The target was acylpyruvase from Ignavibacteria: MNAEVPGNTAVGKGEPIIFLKPPTAILREGKPIRYPSLTKSLHHELELVALLGGGPPGAPADVRVLGYGIGLDMTLRDVQERMKAKGLPWAVAKGFDGSAPVSDFVPAESIPDPVHLEMRLSVNGRLRQHGSTGDMIFTVDEIISYLSGIFTLRPGDLIFTGTPSGVGPVVPGDEIVGEISGIGRVSFRVE

The starting binder was a nanobody, numbered sequentially along its chain: QVQLQESGGGLVQAGGSLRLSCTASGRTSITNAMGWFRQAPGKDREFVAAINRFLGSTDNAGSVKGRFTISRDNAKNTVYLQMNSLKPEDTAVYYCAAARGRLSEENADKAYWGQGTQVTVSS

Backbone model:
Amino acid sequence: MNAEVPGNTAVGKGEPIIFLKPPTAILREGKPIRYPSLTKSLHHELELVALLGGGPPGAPADVRVLGYGIGLDMTLRDVQERMKAKGLPWAVAKGFDGSAPVSDFVPAESIPDPVHLEMRLSVNGRLRQHGSTGDMIFTVDEIISYLSGIFTLRPGDLIFTGTPSGVGPVVPGDEIVGEISGIGRVSFRVE
Amino acid sequence: QVQLQESGGGLVQAGGSLRLSCTASGRTSITNAMGWFRQAPGKDREFVAAINRFLGSTDNAGSVKGRFTISRDNAKNTVYLQMNSLKPEDTAVYYCAAARGRLSEENADKAYWGQGTQVTVSS
């Protein structure tokens, strides 16, 4: 299960908005993001990703954050806007093949303060997104707790935690580089 | 690390009322479900009521439905159990419990627990 919290950097606090990406959305470094023919507007969204693991034996929790990584919530913006206008689900705009490029993960223990990480995204060497996880409306723990009241979370699930400002388009031939302090760097080429 | 502090227990005559409070401290981001269990001497611990702090939804055991109301004050990380029309069979130690997403009989082993507060209902 892959959950995302769109607009997590927005002012004001209500319920998180959640959508799911299927496992076929996952894309690992070394493979390109394929530009889908059904869109004219493919957008990047840089996100901190939490990888869930099983809770420690004898502990009160079923899951814990096992690691952190860097992810892209690739979005068909034109499709999304059409779905929003009609009050329809966003599954096509958010859940297409390769719509969740992710890095390798670092152990959660190496990130003792996940709410103070700098996030940067560049396209072809030009900075597009720059922010901090400190701007998140809901912390990773709060997102997991909210989801745990609704879904059965399992080890291996990925939580995309929202994106800073500066989302925007990419085209075939572009290279996207995402960086989050303490985690590292991830790179994907669009084809 | 979650700590739960109960208050409000005591002695009351049958037909009376009490309000229990439970305040969470520490890592309160993992206490989305909070509620109450009770244990009478020689009996198994039983679920009383729970509330989801994000959604506001509540669940009450059948034996207390209509008499007990659970509520929340999220700014204080506190839940309340208003116990009305108390009966001698409500006499028990009442335990506050918290869990990440859900709180029920089936997942009690996945909860954080308070120390308990005694409620005694005299006839």

All structures and binding effects were computed, not measured, and could be mistaken.

The first mutant combined S29->R in CDR1, L55->F in CDR2 and A99->R in CDR3. The model said these edits greatly weakened the interface. In the parent, here the starting nanobody, S29 hydrogen-bonded to target D141 and S145, L55 lay against target Y146, and A99 had no lasting contact. The mutant could not be placed reliably, so its contacts offered no explanation, and it was dropped.

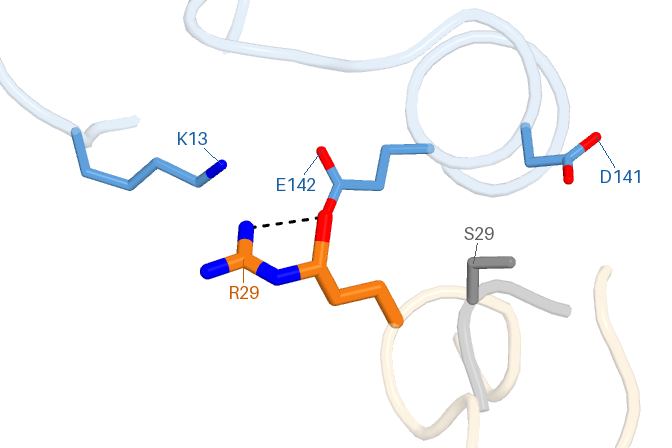
S29->R near target K13, D141 and E142, with the old side chain gray, the new one orange and target residues blue. Dashes in these pictures mark polar contacts in a single prediction; only those that persist from model to model count as bonds in the text.

Given T31->I and N32->G in CDR1 and R100->M in CDR3, the model expected improved binding. R100 had formed a salt bridge with target D141 and touched I144 and S145, whereas M100 settled against target A61, V63, I144 and S148, a largely nonpolar patch suited to methionine. G32 gave up a hydrogen bond to the target S145 backbone, and I31 only grazed that serine. Binder R53 also gained a salt bridge with target E142. Credit could not be divided among the edits, and all three passed into the new parent.

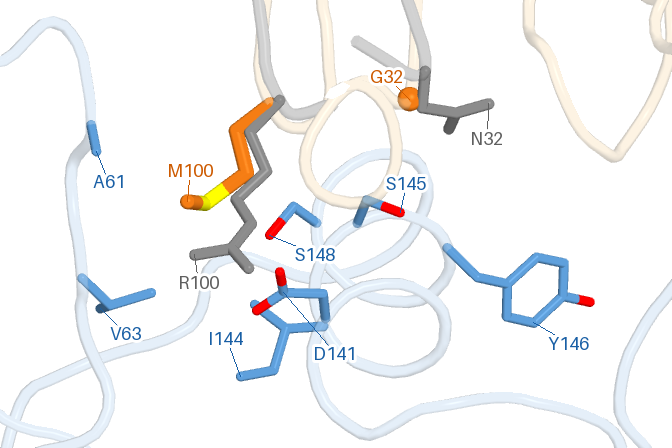
R100->M and N32->G with target A61, V63, D141, I144, S145 and S148.

With G32->N, S57->T in CDR2 and R102->P in CDR3, the binder likely ranked far below the parent. N32 restored its hydrogen bond to target S145, but binder F54 lost contact with that residue. P102 still touched target G149 but could not donate arginine's hydrogen bonds to the G149 and I150 backbone. Position 57 stayed clear of the target. No single cause was isolated, and the parent was kept.

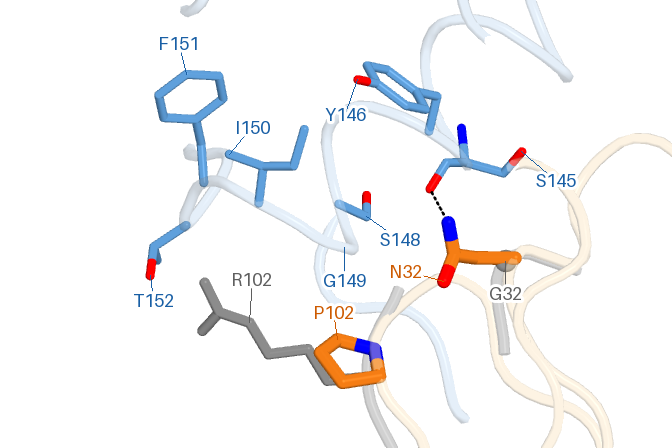
R102->P and G32->N with target S145, S148, G149 and I150.

Put simply, R27->N in CDR1, F54->W in CDR2 and G101->S in CDR3 were predicted to loosen the binder's hold. W54 reached target P16 and F138 and hydrogen-bonded to S145, while S101 leaned on target S148. However, the short, neutral N27 lost arginine's salt bridge with target D141, and binder S29, M100 and R102 each lost some packing. These losses may have outweighed the gains, and the edits were discarded.

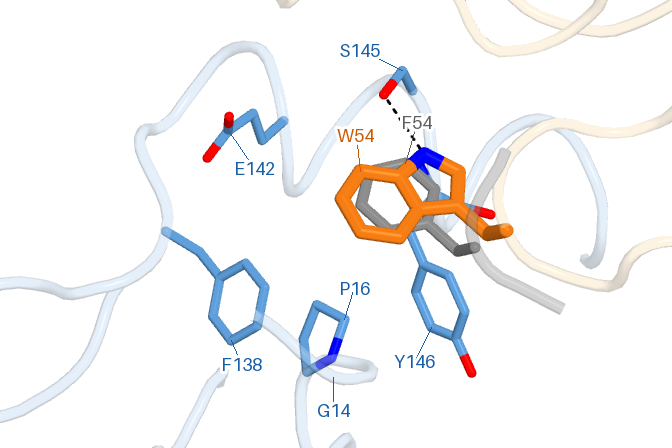
F54->W with target P16, F138, E142, S145 and Y146.

The model said R27->Q with L55->V weakened the interface. L55 had only brushed target E15, Y146 and I150, and V55 rested on E15 alone. Q27 left the target, breaking the D141 salt bridge, and nearby binder S29 lost its backbone hydrogen bond to target S145. This again suggested a need for positive charge at position 27. The parent stood.

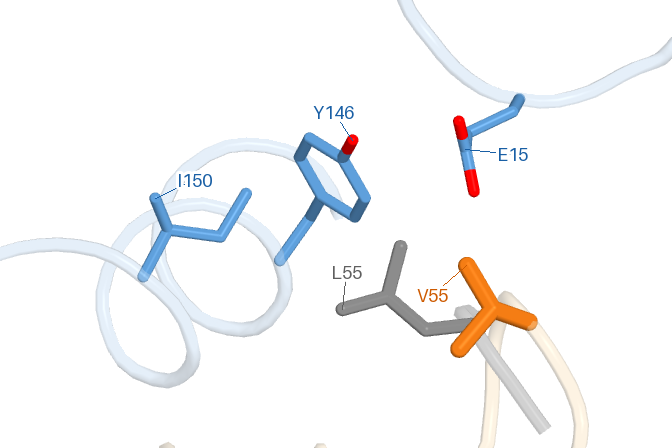
L55->V with target E15, Y146 and I150.

Given R102->Q and Y112->Q, both in CDR3, the model expected sharply diminished binding. Q102 kept the hydrogen bond to the target G149 backbone but not that to I150. Q112 still met target P60, though without an aromatic face to lay against the proline ring. These modest changes did not readily explain so large a drop, and neither edit was retained.

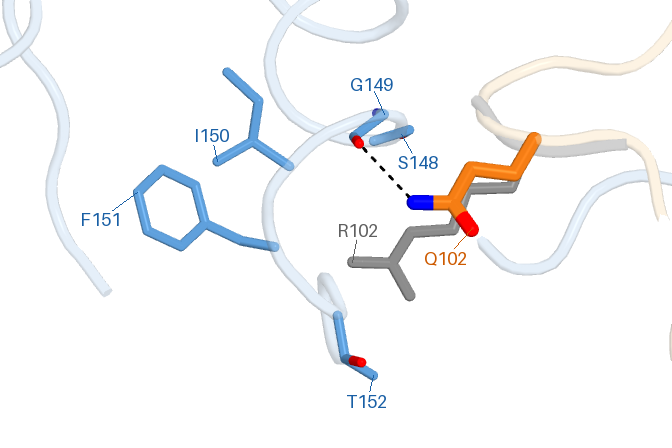
R102->Q with target S148, G149 and I150.

With M100->R, R102->P and A108->M, all in CDR3, the binder likely ranked below the parent. R100 regained its salt bridge with target D141 but left A61, V63 and S148, perhaps a poor exchange for methionine's nonpolar fit. P102 again lacked the hydrogen bonds to the target backbone, and position 108 made no lasting contact before or after. The parent was unchanged.

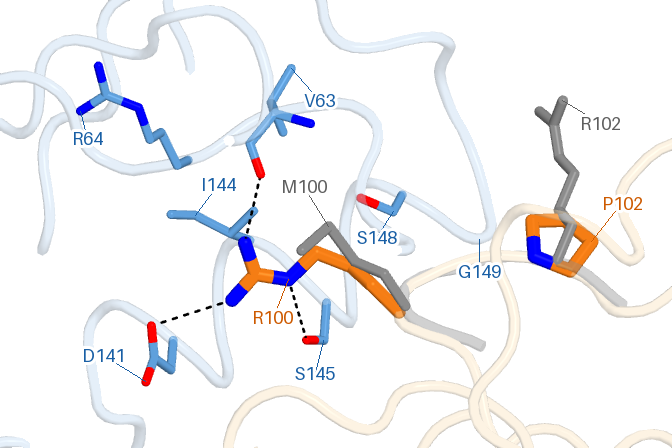
M100->R and R102->P with target V63, D141, I144, S145 and G149.

In short, N52->H and R53->N in CDR2, together with Y112->F, were predicted to make the binder stick far less tightly. N52 had skimmed target G149, R53 had paired with target E142, and Y112 had rested on target P60. Removing the charge opposite E142 was a plausible cost, but no dependable complex emerged to show it. The mutant was set aside.

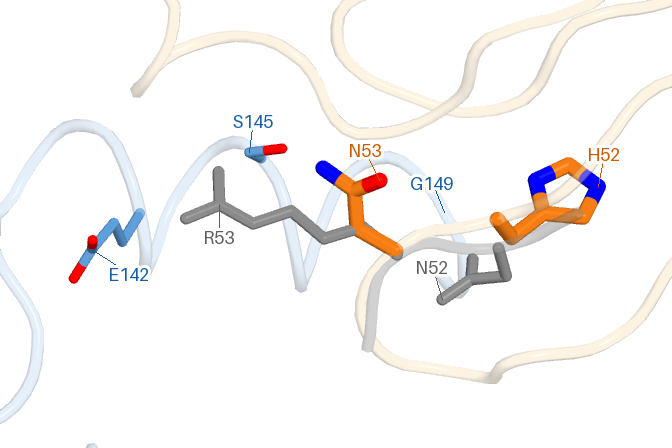
R53->N and N52->H with target E142, S145 and G149.

The model said R27->N, G32->N and the CDR3 edit K110->L severely weakened the interface. In the parent, R27 paired with target D141, while G32 lightly touched target S145 and K110 grazed target P60 and D62. The mutant's placement was too uncertain to assign contacts. Both asparagine edits had appeared in earlier losses, though never alone, and the parent was kept.

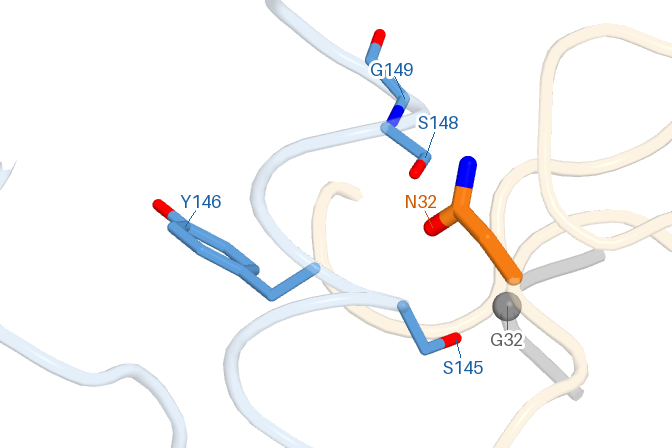
G32->N with target S145, Y146, S148 and G149.

Given F54->W, L55->F and A99->R, the model expected stronger binding. W54 kept phenylalanine's contacts with target E142 and Y146, added F138, and hydrogen-bonded to S145, as an indole NH can. F55 turned leucine's glancing contacts with target Y146 and I150 into close packing. R99 formed a salt bridge with target D62, where alanine had contributed no steady contact. Each edit had featured in an earlier loss, so the accompanying residues evidently mattered. This mutant became the parent.

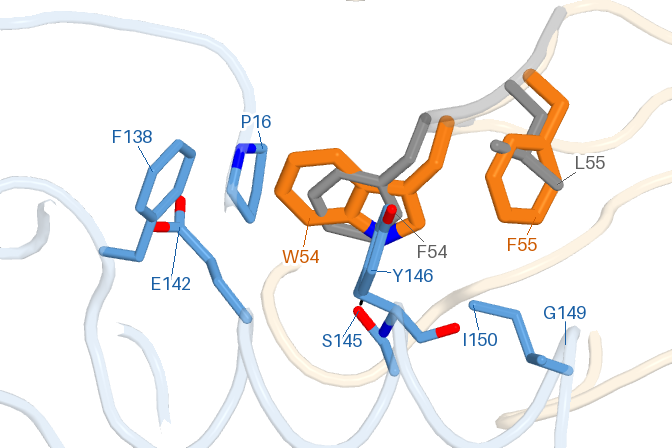
F54->W and L55->F with target F138, E142, S145, Y146 and I150.

With W54->F, F55->L and M100->R, the binder likely fell below its parent. The smaller CDR2 side chains lost target F138 and the tryptophan's hydrogen bond to S145, and barely reached I150. R100 once more traded target A61 and V63 for D141. Binder S29 and I30 gained backbone hydrogen bonds to target S145, which apparently did not make up for the lost nonpolar packing. The reversions were rejected.

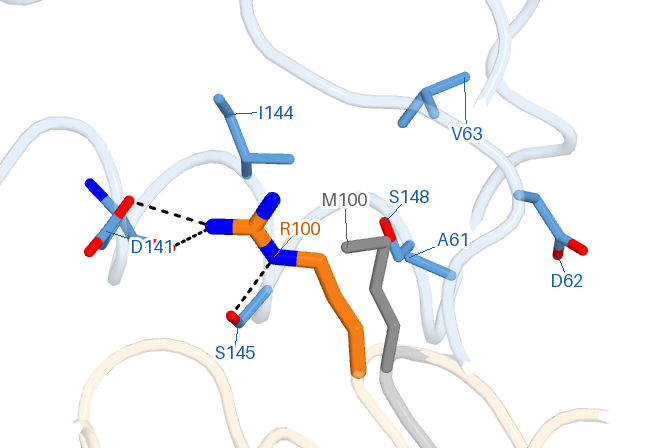
M100->R with target A61, V63, D141, I144 and S145.

Put simply, R27->P, S29->K and G101->I were predicted to leave the binder much less tightly attached. R27 and S29 had both engaged target D141, and G101 had lain close to target S148 and G149. Proline could not supply the salt bridge, and isoleucine may have crowded the target helix, but without a reliable structure both remained conjectures. The parent stood.

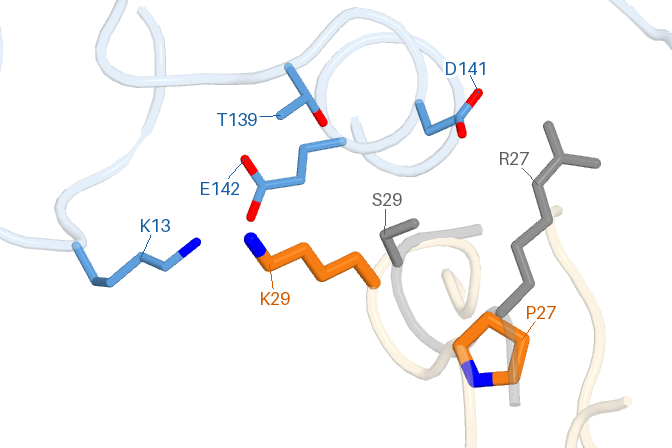
S29->K and R27->P with target K13, T139, D141 and E142.

The model said W54->F, R102->P and the CDR3 edit E106->D weakened the interface. F54 again lost target F138 and the hydrogen bond to S145. P102 stayed against target G149 without hydrogen-bonding to it, and position 106 remained away from the target. The result was consistent with a preference for tryptophan at 54, without isolating it. None of the edits was kept.

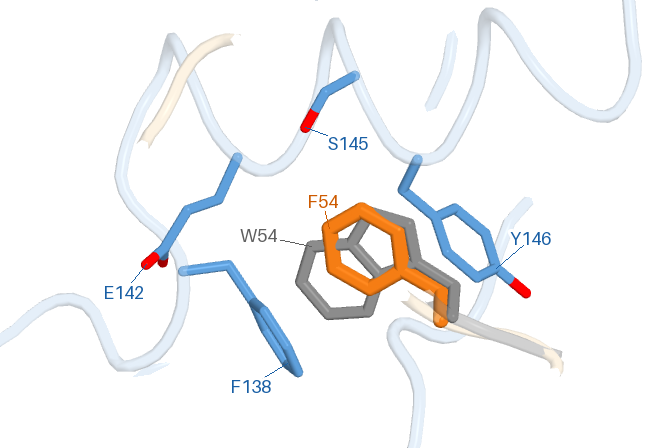
W54->F with target F138, E142, S145 and Y146.

Given F55->W, with K110->F and A111->M in CDR3, the model expected greatly diminished binding. F55 had fitted against target Y146 and I150, while K110 and A111 had only skirted the target loop around P60. The bulkier side chains may not have fitted, but no trustworthy placement was found to confirm this. The parent was retained.

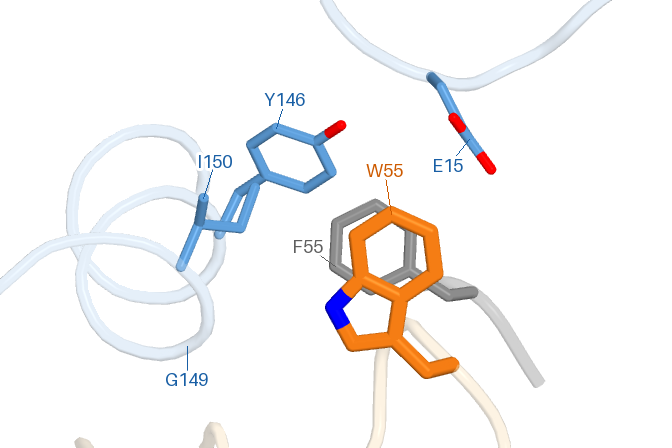
F55->W with target E15, Y146, G149 and I150.

With R27->I and R99->N, the binder likely ranked far below the parent. I27 hardly reached target D141 and N99 lost target D62, so both arginine salt bridges disappeared. Binder K110 paired with D62 instead, apparently without compensating. The result suggested that these acidic target residues favored long, positively charged partners, and the edits were dropped.

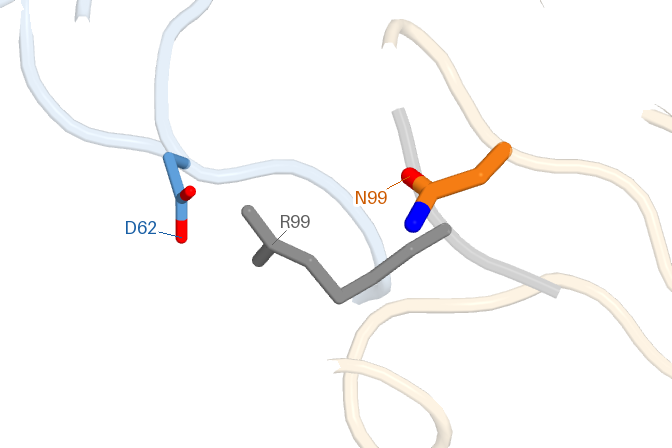
R99->N with target D62.

In short, S29->R with R102->P was predicted to make the binder stick more tightly. S29 had hydrogen-bonded to target D141. The longer R29 instead lay along target T139 and E142, formed a salt bridge with E142, and hydrogen-bonded through its backbone to S145. P102 kept its packing on target G149 but lost the hydrogen bond, which was therefore dispensable here. The new charge pair plausibly drove the gain, although neither edit was tested alone and both had appeared in losing combinations. Both were carried forward.

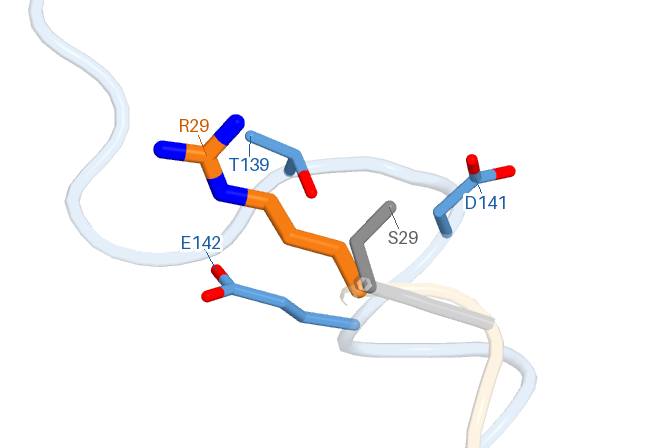
S29->R with target T139, D141 and E142.

This mutant was the best overall, with a confidently modelled interface and predicted binding far above that of the starting nanobody. It carried S29->R, T31->I, N32->G, F54->W, L55->F, A99->R, R100->M and R102->P.

Its sequence was: QVQLQESGGGLVQAGGSLRLSCTASGRTRIIGAMGWFRQAPGKDREFVAAINRWFGSTDNAGSVKGRFTISRDNAKNTVYLQMNSLKPEDTAVYYCAARMGPLSEENADKAYWGQGTQVTVSS

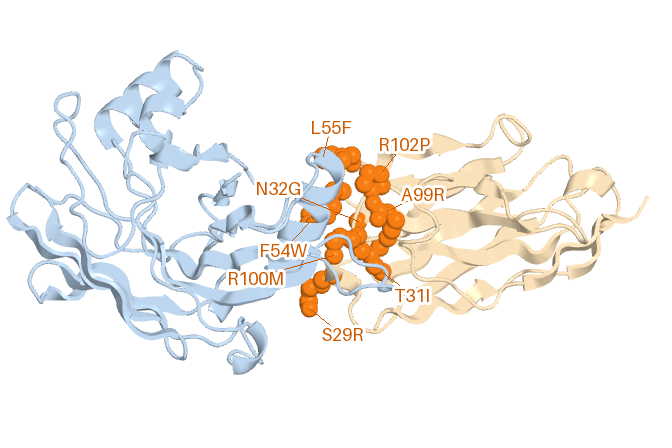
The whole final complex, with the target pale blue, the binder pale orange and side chains that differ from the start as orange spheres.

Overall, the predictions favored a binder that covered the target helix from D141 to I150 with nonpolar side chains and met the surrounding acidic residues with arginines. Binder R27 paired with target D141, R29 and R53 with E142, and R99 with D62. Aromatic residues suited CDR2, with W54 against target P16, F138 and Y146, and F55 against Y146 and I150. In CDR3, the flexible, nonpolar M100 suited target A61, V63 and I144, while P102 rested on target G149 and Y112 on target P60.

The predictions argued against removing the arginines at binder positions 27, 53 or 99, restoring arginine at 100 or asparagine at 32, shrinking 54 or 55, and replacing Y112. They also disfavored the mutants with tryptophan at 55 or large hydrophobic residues at 101, 110 or 111. Because every mutant combined edits, these preferences were inferences that could depend on the rest of the binder.